An arginine near the end of a helix was the most distinctive residue at this site on cytochrome B562 from Chromobacterium. It offered a nanobody both a positive charge and a long flank to lie against. The structures and outcomes described here came from prediction, so every effect on binding is a plausible guess that was never measured.

Target sequence: MIAPIFCFVLLHAPSARAGELKSVMKDMKAAMSGAMGSATLPEFTKQLERLRQDAQIASRLSYSGDAATYRQGMQDLQRNLEAAEREAKAGDLTAAKSALQLASRTKRRYHDLLN

Starting nanobody: QVQLVETGGGSVQAGDSLTLSCAASERNLNILYLGWYRQVPGKEREPVAALFISSGSTNYADSVEGRFTISRDNAKNTMYLRMSSLKPEDTAVYYCAAIAAGYSGDAYDYWGQGTQVTVSS

Predicted structure:
Amino acid sequence: MIAPIFCFVLLHAPSARAGELKSVMKDMKAAMSGAMGSATLPEFTKQLERLRQDAQIASRLSYSGDAATYRQGMQDLQRNLEAAEREAKAGDLTAAKSALQLASRTKRRYHDLLN
Amino acid sequence: QVQLVETGGGSVQAGDSLTLSCAASERNLNILYLGWYRQVPGKEREPVAALFISSGSTNYADSVEGRFTISRDNAKNTMYLRMSSLKPEDTAVYYCAAIAAGYSGDAYDYWGQGTQVTVSS
């Protein structure tokens, strides 16, 4: 059967490395949601650190599809997270969440381009 | 330079257990990810088990799920792969790998030299 042709992204990452990338992307989504839902800077900062570490892991996992687009997406995401971190260190939770919301849109855009 | 060193490989019979160890030469790495991979001659190196340090979650290849367990002893700077119910199909060179945090968004991956596991029927 050739019904799986429309699962193009899954076919481009046929190794168990695709499973690892999926796992880290799922954790990134949870960390992003947790940070946006936090009520305090300590809570926000904990989730942001989790998200930043996930992005570092993702940057080293091989992507079998469009590697240049993937790499650019990871770089843009890292820059957005750095901006959110700066706002959190400045004590401004609202500004930190605004910066993080930009990172969320960046992640969604590149996810759509790669899928 | 940082080196990962695998030990614990060898020849065993189908159904046996074996534990692989992986030690890092450098103790001050900020490890984010630990993994075991294996390679059968003529095939691609494939992931076997992964441990994501921040979340504590693990990921296993379908072929080893329920039989293999990845773990870490941070005090000894050592990672383990406990392999039980071994099959001839598990015969491969096993590699450990790590991803460590660098400065501001940087990350570095490290690989071991590999250890042979041979499972006879």

Numbering ran sequentially along each chain, without an antibody scheme. The arginine, target R60, began in a salt bridge with binder D109 in CDR3. Binder L32 in CDR1 rested on target Q53, Q56 and I57, while binder Y33 and Y37 hydrogen-bonded to target E20. Every change was made to the binder and compared with the incumbent, the best design up to that point.

## Round 1

G102L+A107N ranked far worse than the starting design. In CDR3, G102 had grazed target Q56, and A107 had rested on target Q56 and R60. The variant had no reliable pose, so crowding by the larger side chains remained a guess.

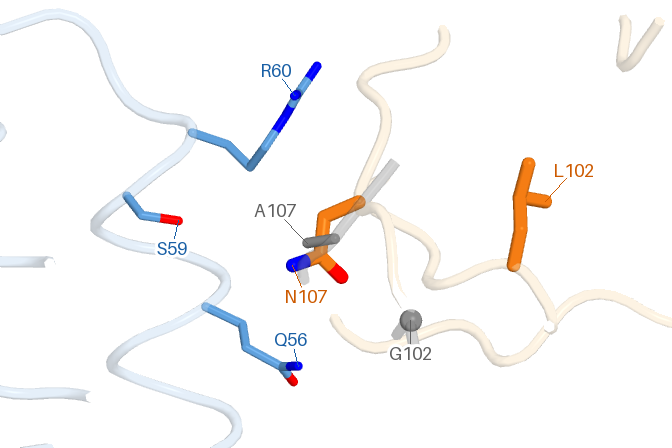
A107N and G102L near target Q56, S59 and R60, with old side chains gray, new ones orange and target residues blue. In every panel, a dashed line is a polar contact in that particular model; the description keeps to bonds found in a majority of the models.

## Round 2

Y33N+F52Y+N59Q+S104Y was predicted to bind much worse. It altered the binder's hydrogen bonds from Y33 to target E20 and from N59 to target S23, as well as the F52 ring against target I57. No dependable complex emerged to show which mattered.

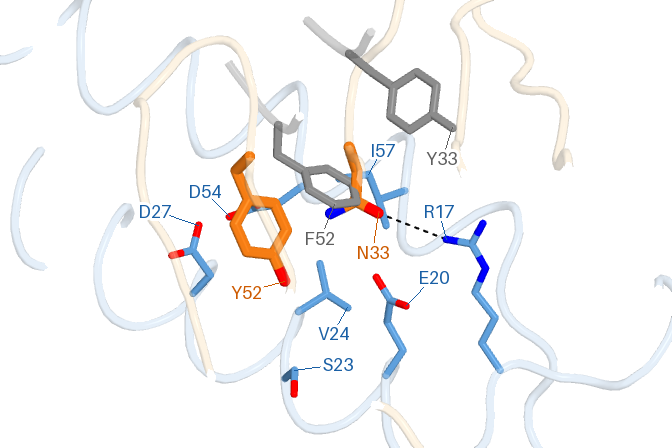
F52Y and Y33N near target E20, S23, V24 and I57.

## Round 3

S55L+N59R+D106S+Y108G was predicted to be very harmful. Binder N59 had bonded to target S23, and D106 to target Q56 through a backbone hydrogen bond; the other two were marginal contacts. The pose was too uncertain to explain the result.

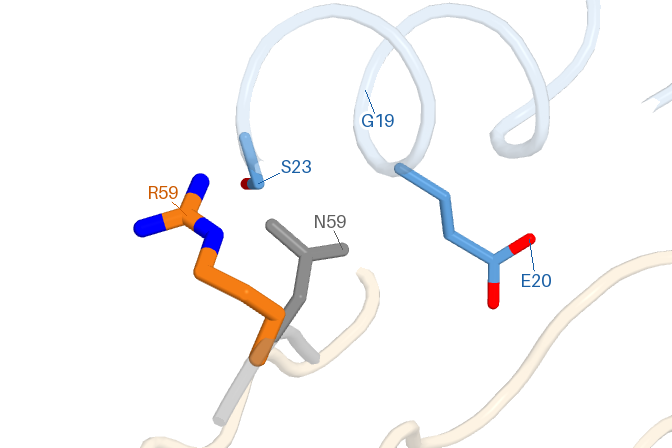
N59R, laid onto the earlier design's pose, near target G19, E20 and S23.

## Round 4

S54L+Y103G+A107G ranked better and became the incumbent. In CDR2, L54 traded a hydrogen bond to target Q53 for packing against target E49, R50 and Q53, whose long side chains have nonpolar stretches that suit leucine. G103 came just within reach of target R60, and G107 made backbone hydrogen bonds to it, perhaps because glycine let CDR3 approach closely. The pose shifted, and binder Y33 left target E20. No change could be credited alone.

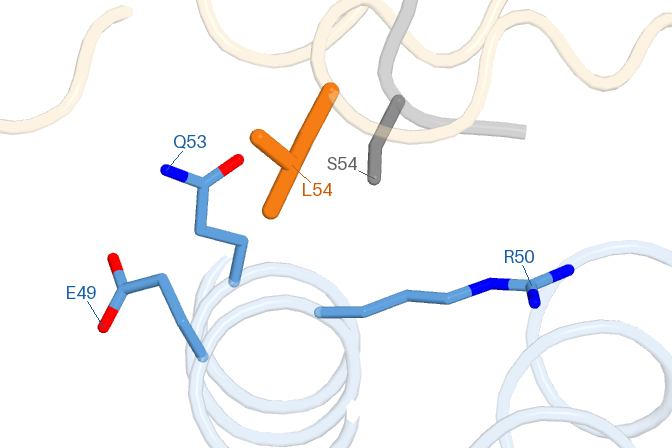
S54L beside target E49, R50 and Q53.

## Round 5

Y33M+S57R+S104T ranked worse. Binder S57 had hydrogen-bonded to target D27 and R50; arginine formed a salt bridge with the former but brought like charge near the latter. M33 kept target I57 and exchanged V24 for E20, while T104 retained a backbone bond to target R60. The pose moved, and framework Y37 and P47 stopped packing on target E20, possibly part of the cost.

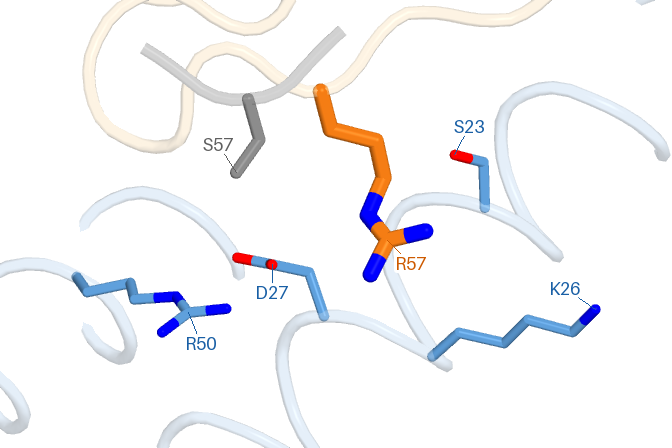
S57R among target S23, K26, D27 and R50.

## Round 6

Y33M+F52L+I99L+D106P was predicted to be helpful and was carried forward. M33 stayed on target I57, L52 kept target V24 and D27, and L99 moved from target L61 to I57 while holding R60. P106 gave up a hydrogen bond to target S62 and a salt bridge to target R71. In the shifted pose, binder S55 bonded to target D27, and A100 and A101 made backbone bonds to target R60 and Q56, respectively. A better-seated CDR3 may have outweighed the losses.

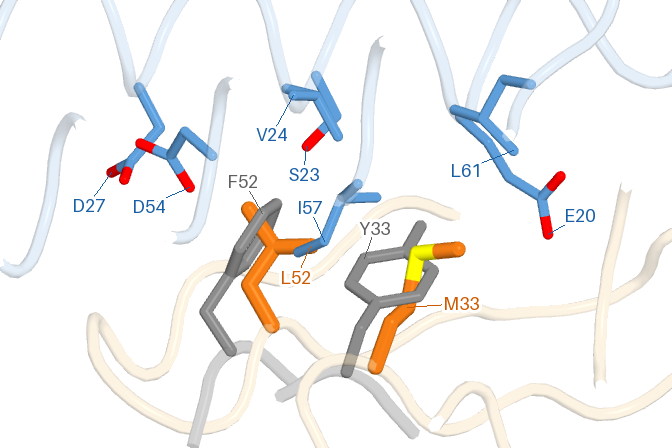
F52L and Y33M near target V24, D27 and I57.

## Round 7

N30F+S57R was predicted to bind better, giving a new incumbent. F30 in CDR1 only brushed target Q53. Binder R57 replaced a hydrogen bond to target D27 with a salt bridge and lay along target S23 and K26, though still near the like charge of target R50. The contacts pointed to the arginine, without isolating it. Its presence in the poorer round 5 variant suggested that context mattered.

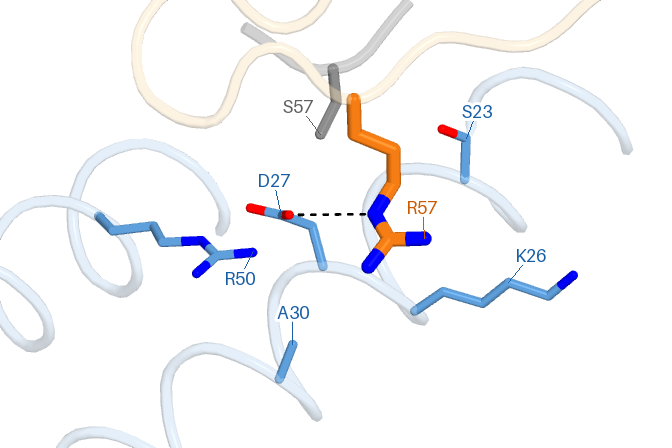
S57R near target S23, K26, D27 and R50.

## Round 8

L32T+L99D ranked far below the incumbent and gave no trustworthy pose. Both leucines had covered target I57. An aspartate might seem a match for nearby target R60, but placing polar groups against that hydrophobic surface was probably costly.

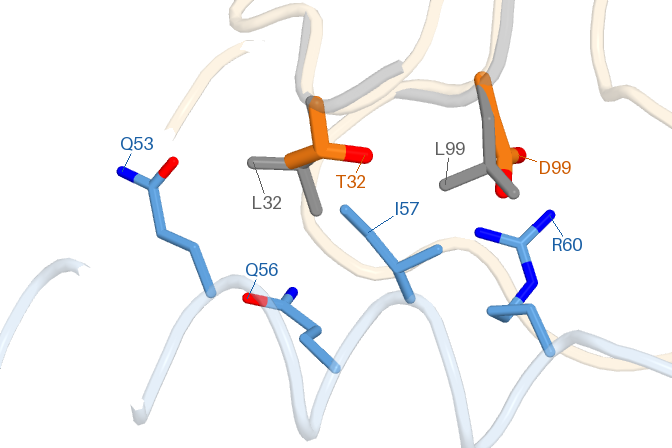
L99D and L32T, laid onto the earlier design's pose, near target Q53, Q56, I57 and R60.

## Round 9

F30W+R57K+L99M was predicted to be harmful. W30 remained peripheral, and M99 kept the leucine's partners. Binder K57 lost the packing and the salt bridge to target D27, yet stayed near target R50. Positive charge alone apparently could not replace arginine's reach and broad guanidinium group.

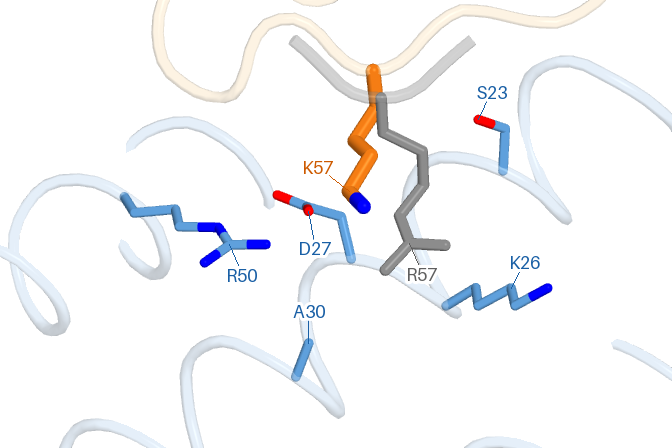
R57K near target K26, D27 and R50.

## Round 10

With L32V+G107R, the design ranked worse. The shorter valine kept target Q53 and I57 but lost Q56. Binder R107 retained only part of the glycine's backbone bonding to target R60 and approached the like-charged target R17. Either change could have contributed.

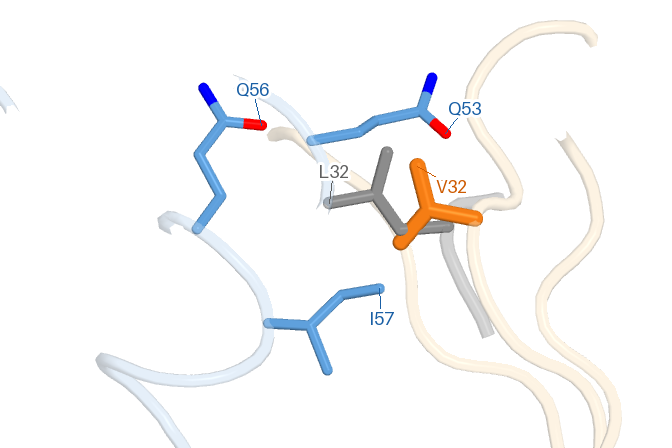
L32V against target Q53, Q56 and I57.

## Round 11

L32R+S55Y was predicted to bind far worse. R32 hydrogen-bonded to target Q56 instead of packing on it, and placed a charged residue by target I57. Y55 lay against target K46 and R50 but lost the serine's bond to target D27. The new contacts seemingly did not repay the old.

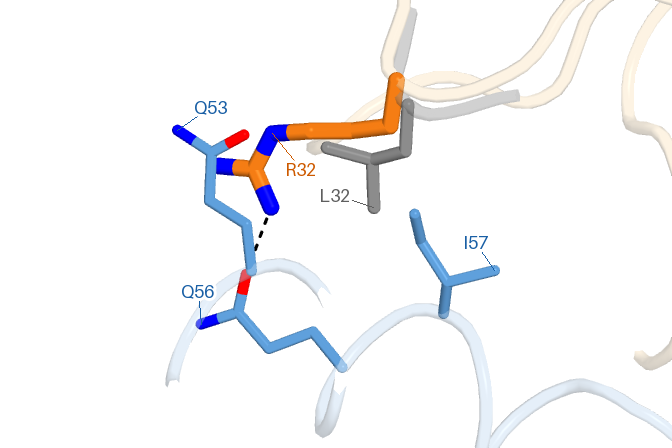
L32R against target Q53, Q56 and I57.

## Round 12

L32Q+Y108F ranked worse. Q32 also swapped packing on target Q56 for a hydrogen bond. In CDR3, F108 lacked the hydroxyl with which tyrosine had bonded to target E20 and now hardly reached it. Binder A50 lost E20 too, suggesting a looser hold on that glutamate.

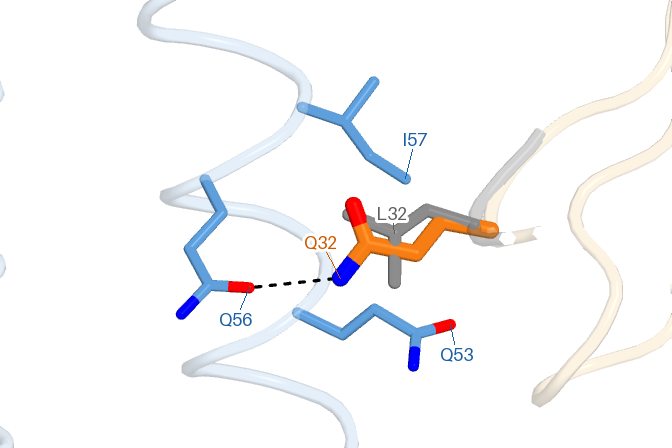
L32Q against target Q53, Q56 and I57.

## Round 13

R57K+L99I+P106D+G107A was predicted to be strongly harmful. Lysine again lost the salt bridge to target D27, and I99 slipped off target I57. D106 recovered the bridge to target R71 and A107 kept its backbone bonds, but binder A100 and G103 lost theirs to target R60. The damage was probably shared.

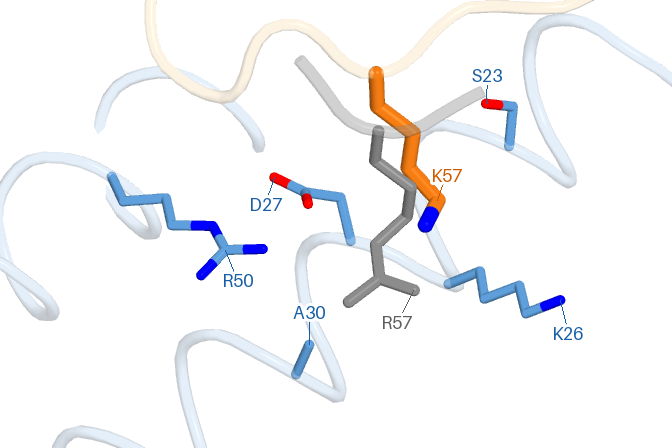
R57K near target S23, K26, D27 and R50.

## Round 14

T58I+S104N+P106E was predicted to be harmless, ranking about level with the incumbent, which stayed. Positions 58 and 104 only skimmed target S23 and R60, respectively, before and after. E106 gained packing and a hydrogen bond at target S62, with no evident benefit.

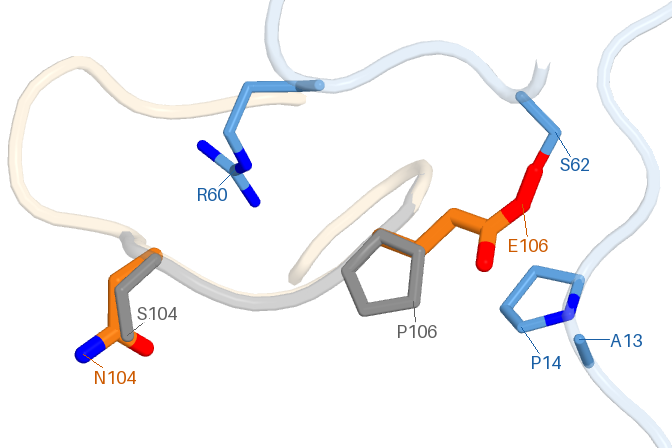
P106E and S104N near target R60 and S62.

## Round 15

F30T+A50R ranked worse. T30 lost a faint contact with target Q53. The binder's new R50, in CDR2, formed a salt bridge with target E20, but binder Y108 stopped packing on E20 and binder R57 on target S23. The bulky arginine may have displaced its neighbours.

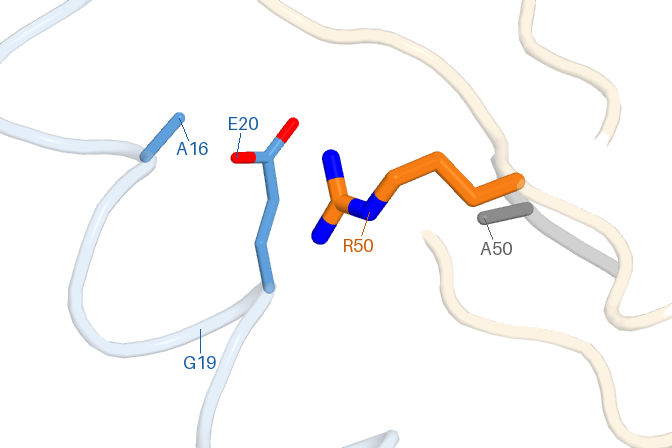
A50R near target A16, G19 and E20.

## Round 16

For S55N+P106H, predicted binding was much worse. N55 kept the bond to target D27 but lost packing on target R50, and binder R57 came off target S23. H106 added hydrogen bonds to target S62 and the R60 backbone. The contacts did not explain so large a drop.

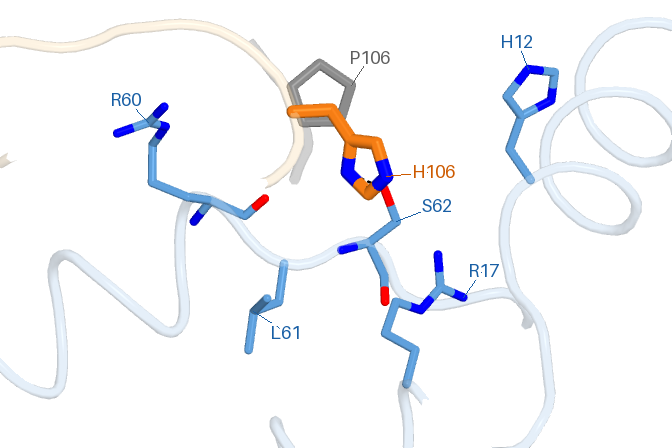
P106H near target R60, L61 and S62.

## Round 17

F30Y+R57N+N59S+A100W was predicted to be harmful. Y30 gained a hydrogen bond to target Q53, and W100 kept the backbone bond to target R60. However, N57 reduced the salt bridge with target D27 to a hydrogen bond, and S59 lost packing on target S23. Binder S55 and L99 also let go of target D27 and I57, respectively, so thinner contact was a likely cause.

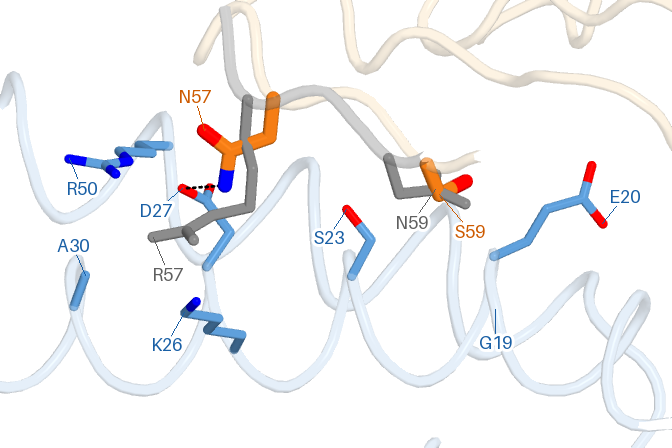
R57N and N59S near target S23, K26 and D27.

## What the target favored

The overall best was the round 7 design, which ranked far above the start and had a confidently predicted interface. It carried N30F+Y33M+F52L+S54L+S57R+I99L+Y103G+D106P+A107G.

Final nanobody: QVQLVETGGGSVQAGDSLTLSCAASERNLFILMLGWYRQVPGKEREPVAALLILSGRTNYADSVEGRFTISRDNAKNTMYLRMSSLKPEDTAVYYCAALAAGGSGPGYDYWGQGTQVTVSS

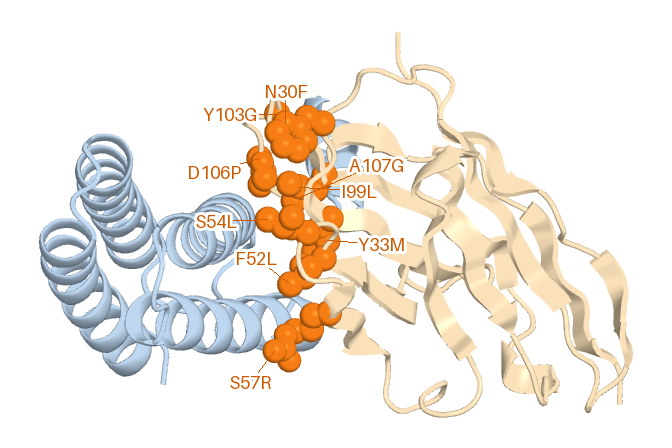
The final complex, with the target pale blue, the binder pale orange and side chains that differ from the start as orange spheres.

The predictions favored nonpolar cover for target I57 from binder L32, M33 and L99, with L52 on target V24 and L54 along target E49, R50 and Q53. They favored a CDR3 that held target R60 through backbone hydrogen bonds at A100, G103, G105 and G107, plus the D109 salt bridge. Target D27 was best met by binder R57 and S55, and target E20 by the hydroxyls of binder Y37 and Y108, beside a small A50.

Since changes always came in groups, the cautions were inferences. The predictions disfavored shorter or polar replacements for binder L32, aspartate at 99, lysine or asparagine at 57, and larger side chains at 50, 55 and 107. Added hydrogen bonds or salt bridges did not improve the ranking on their own merits when established contacts were lost around them.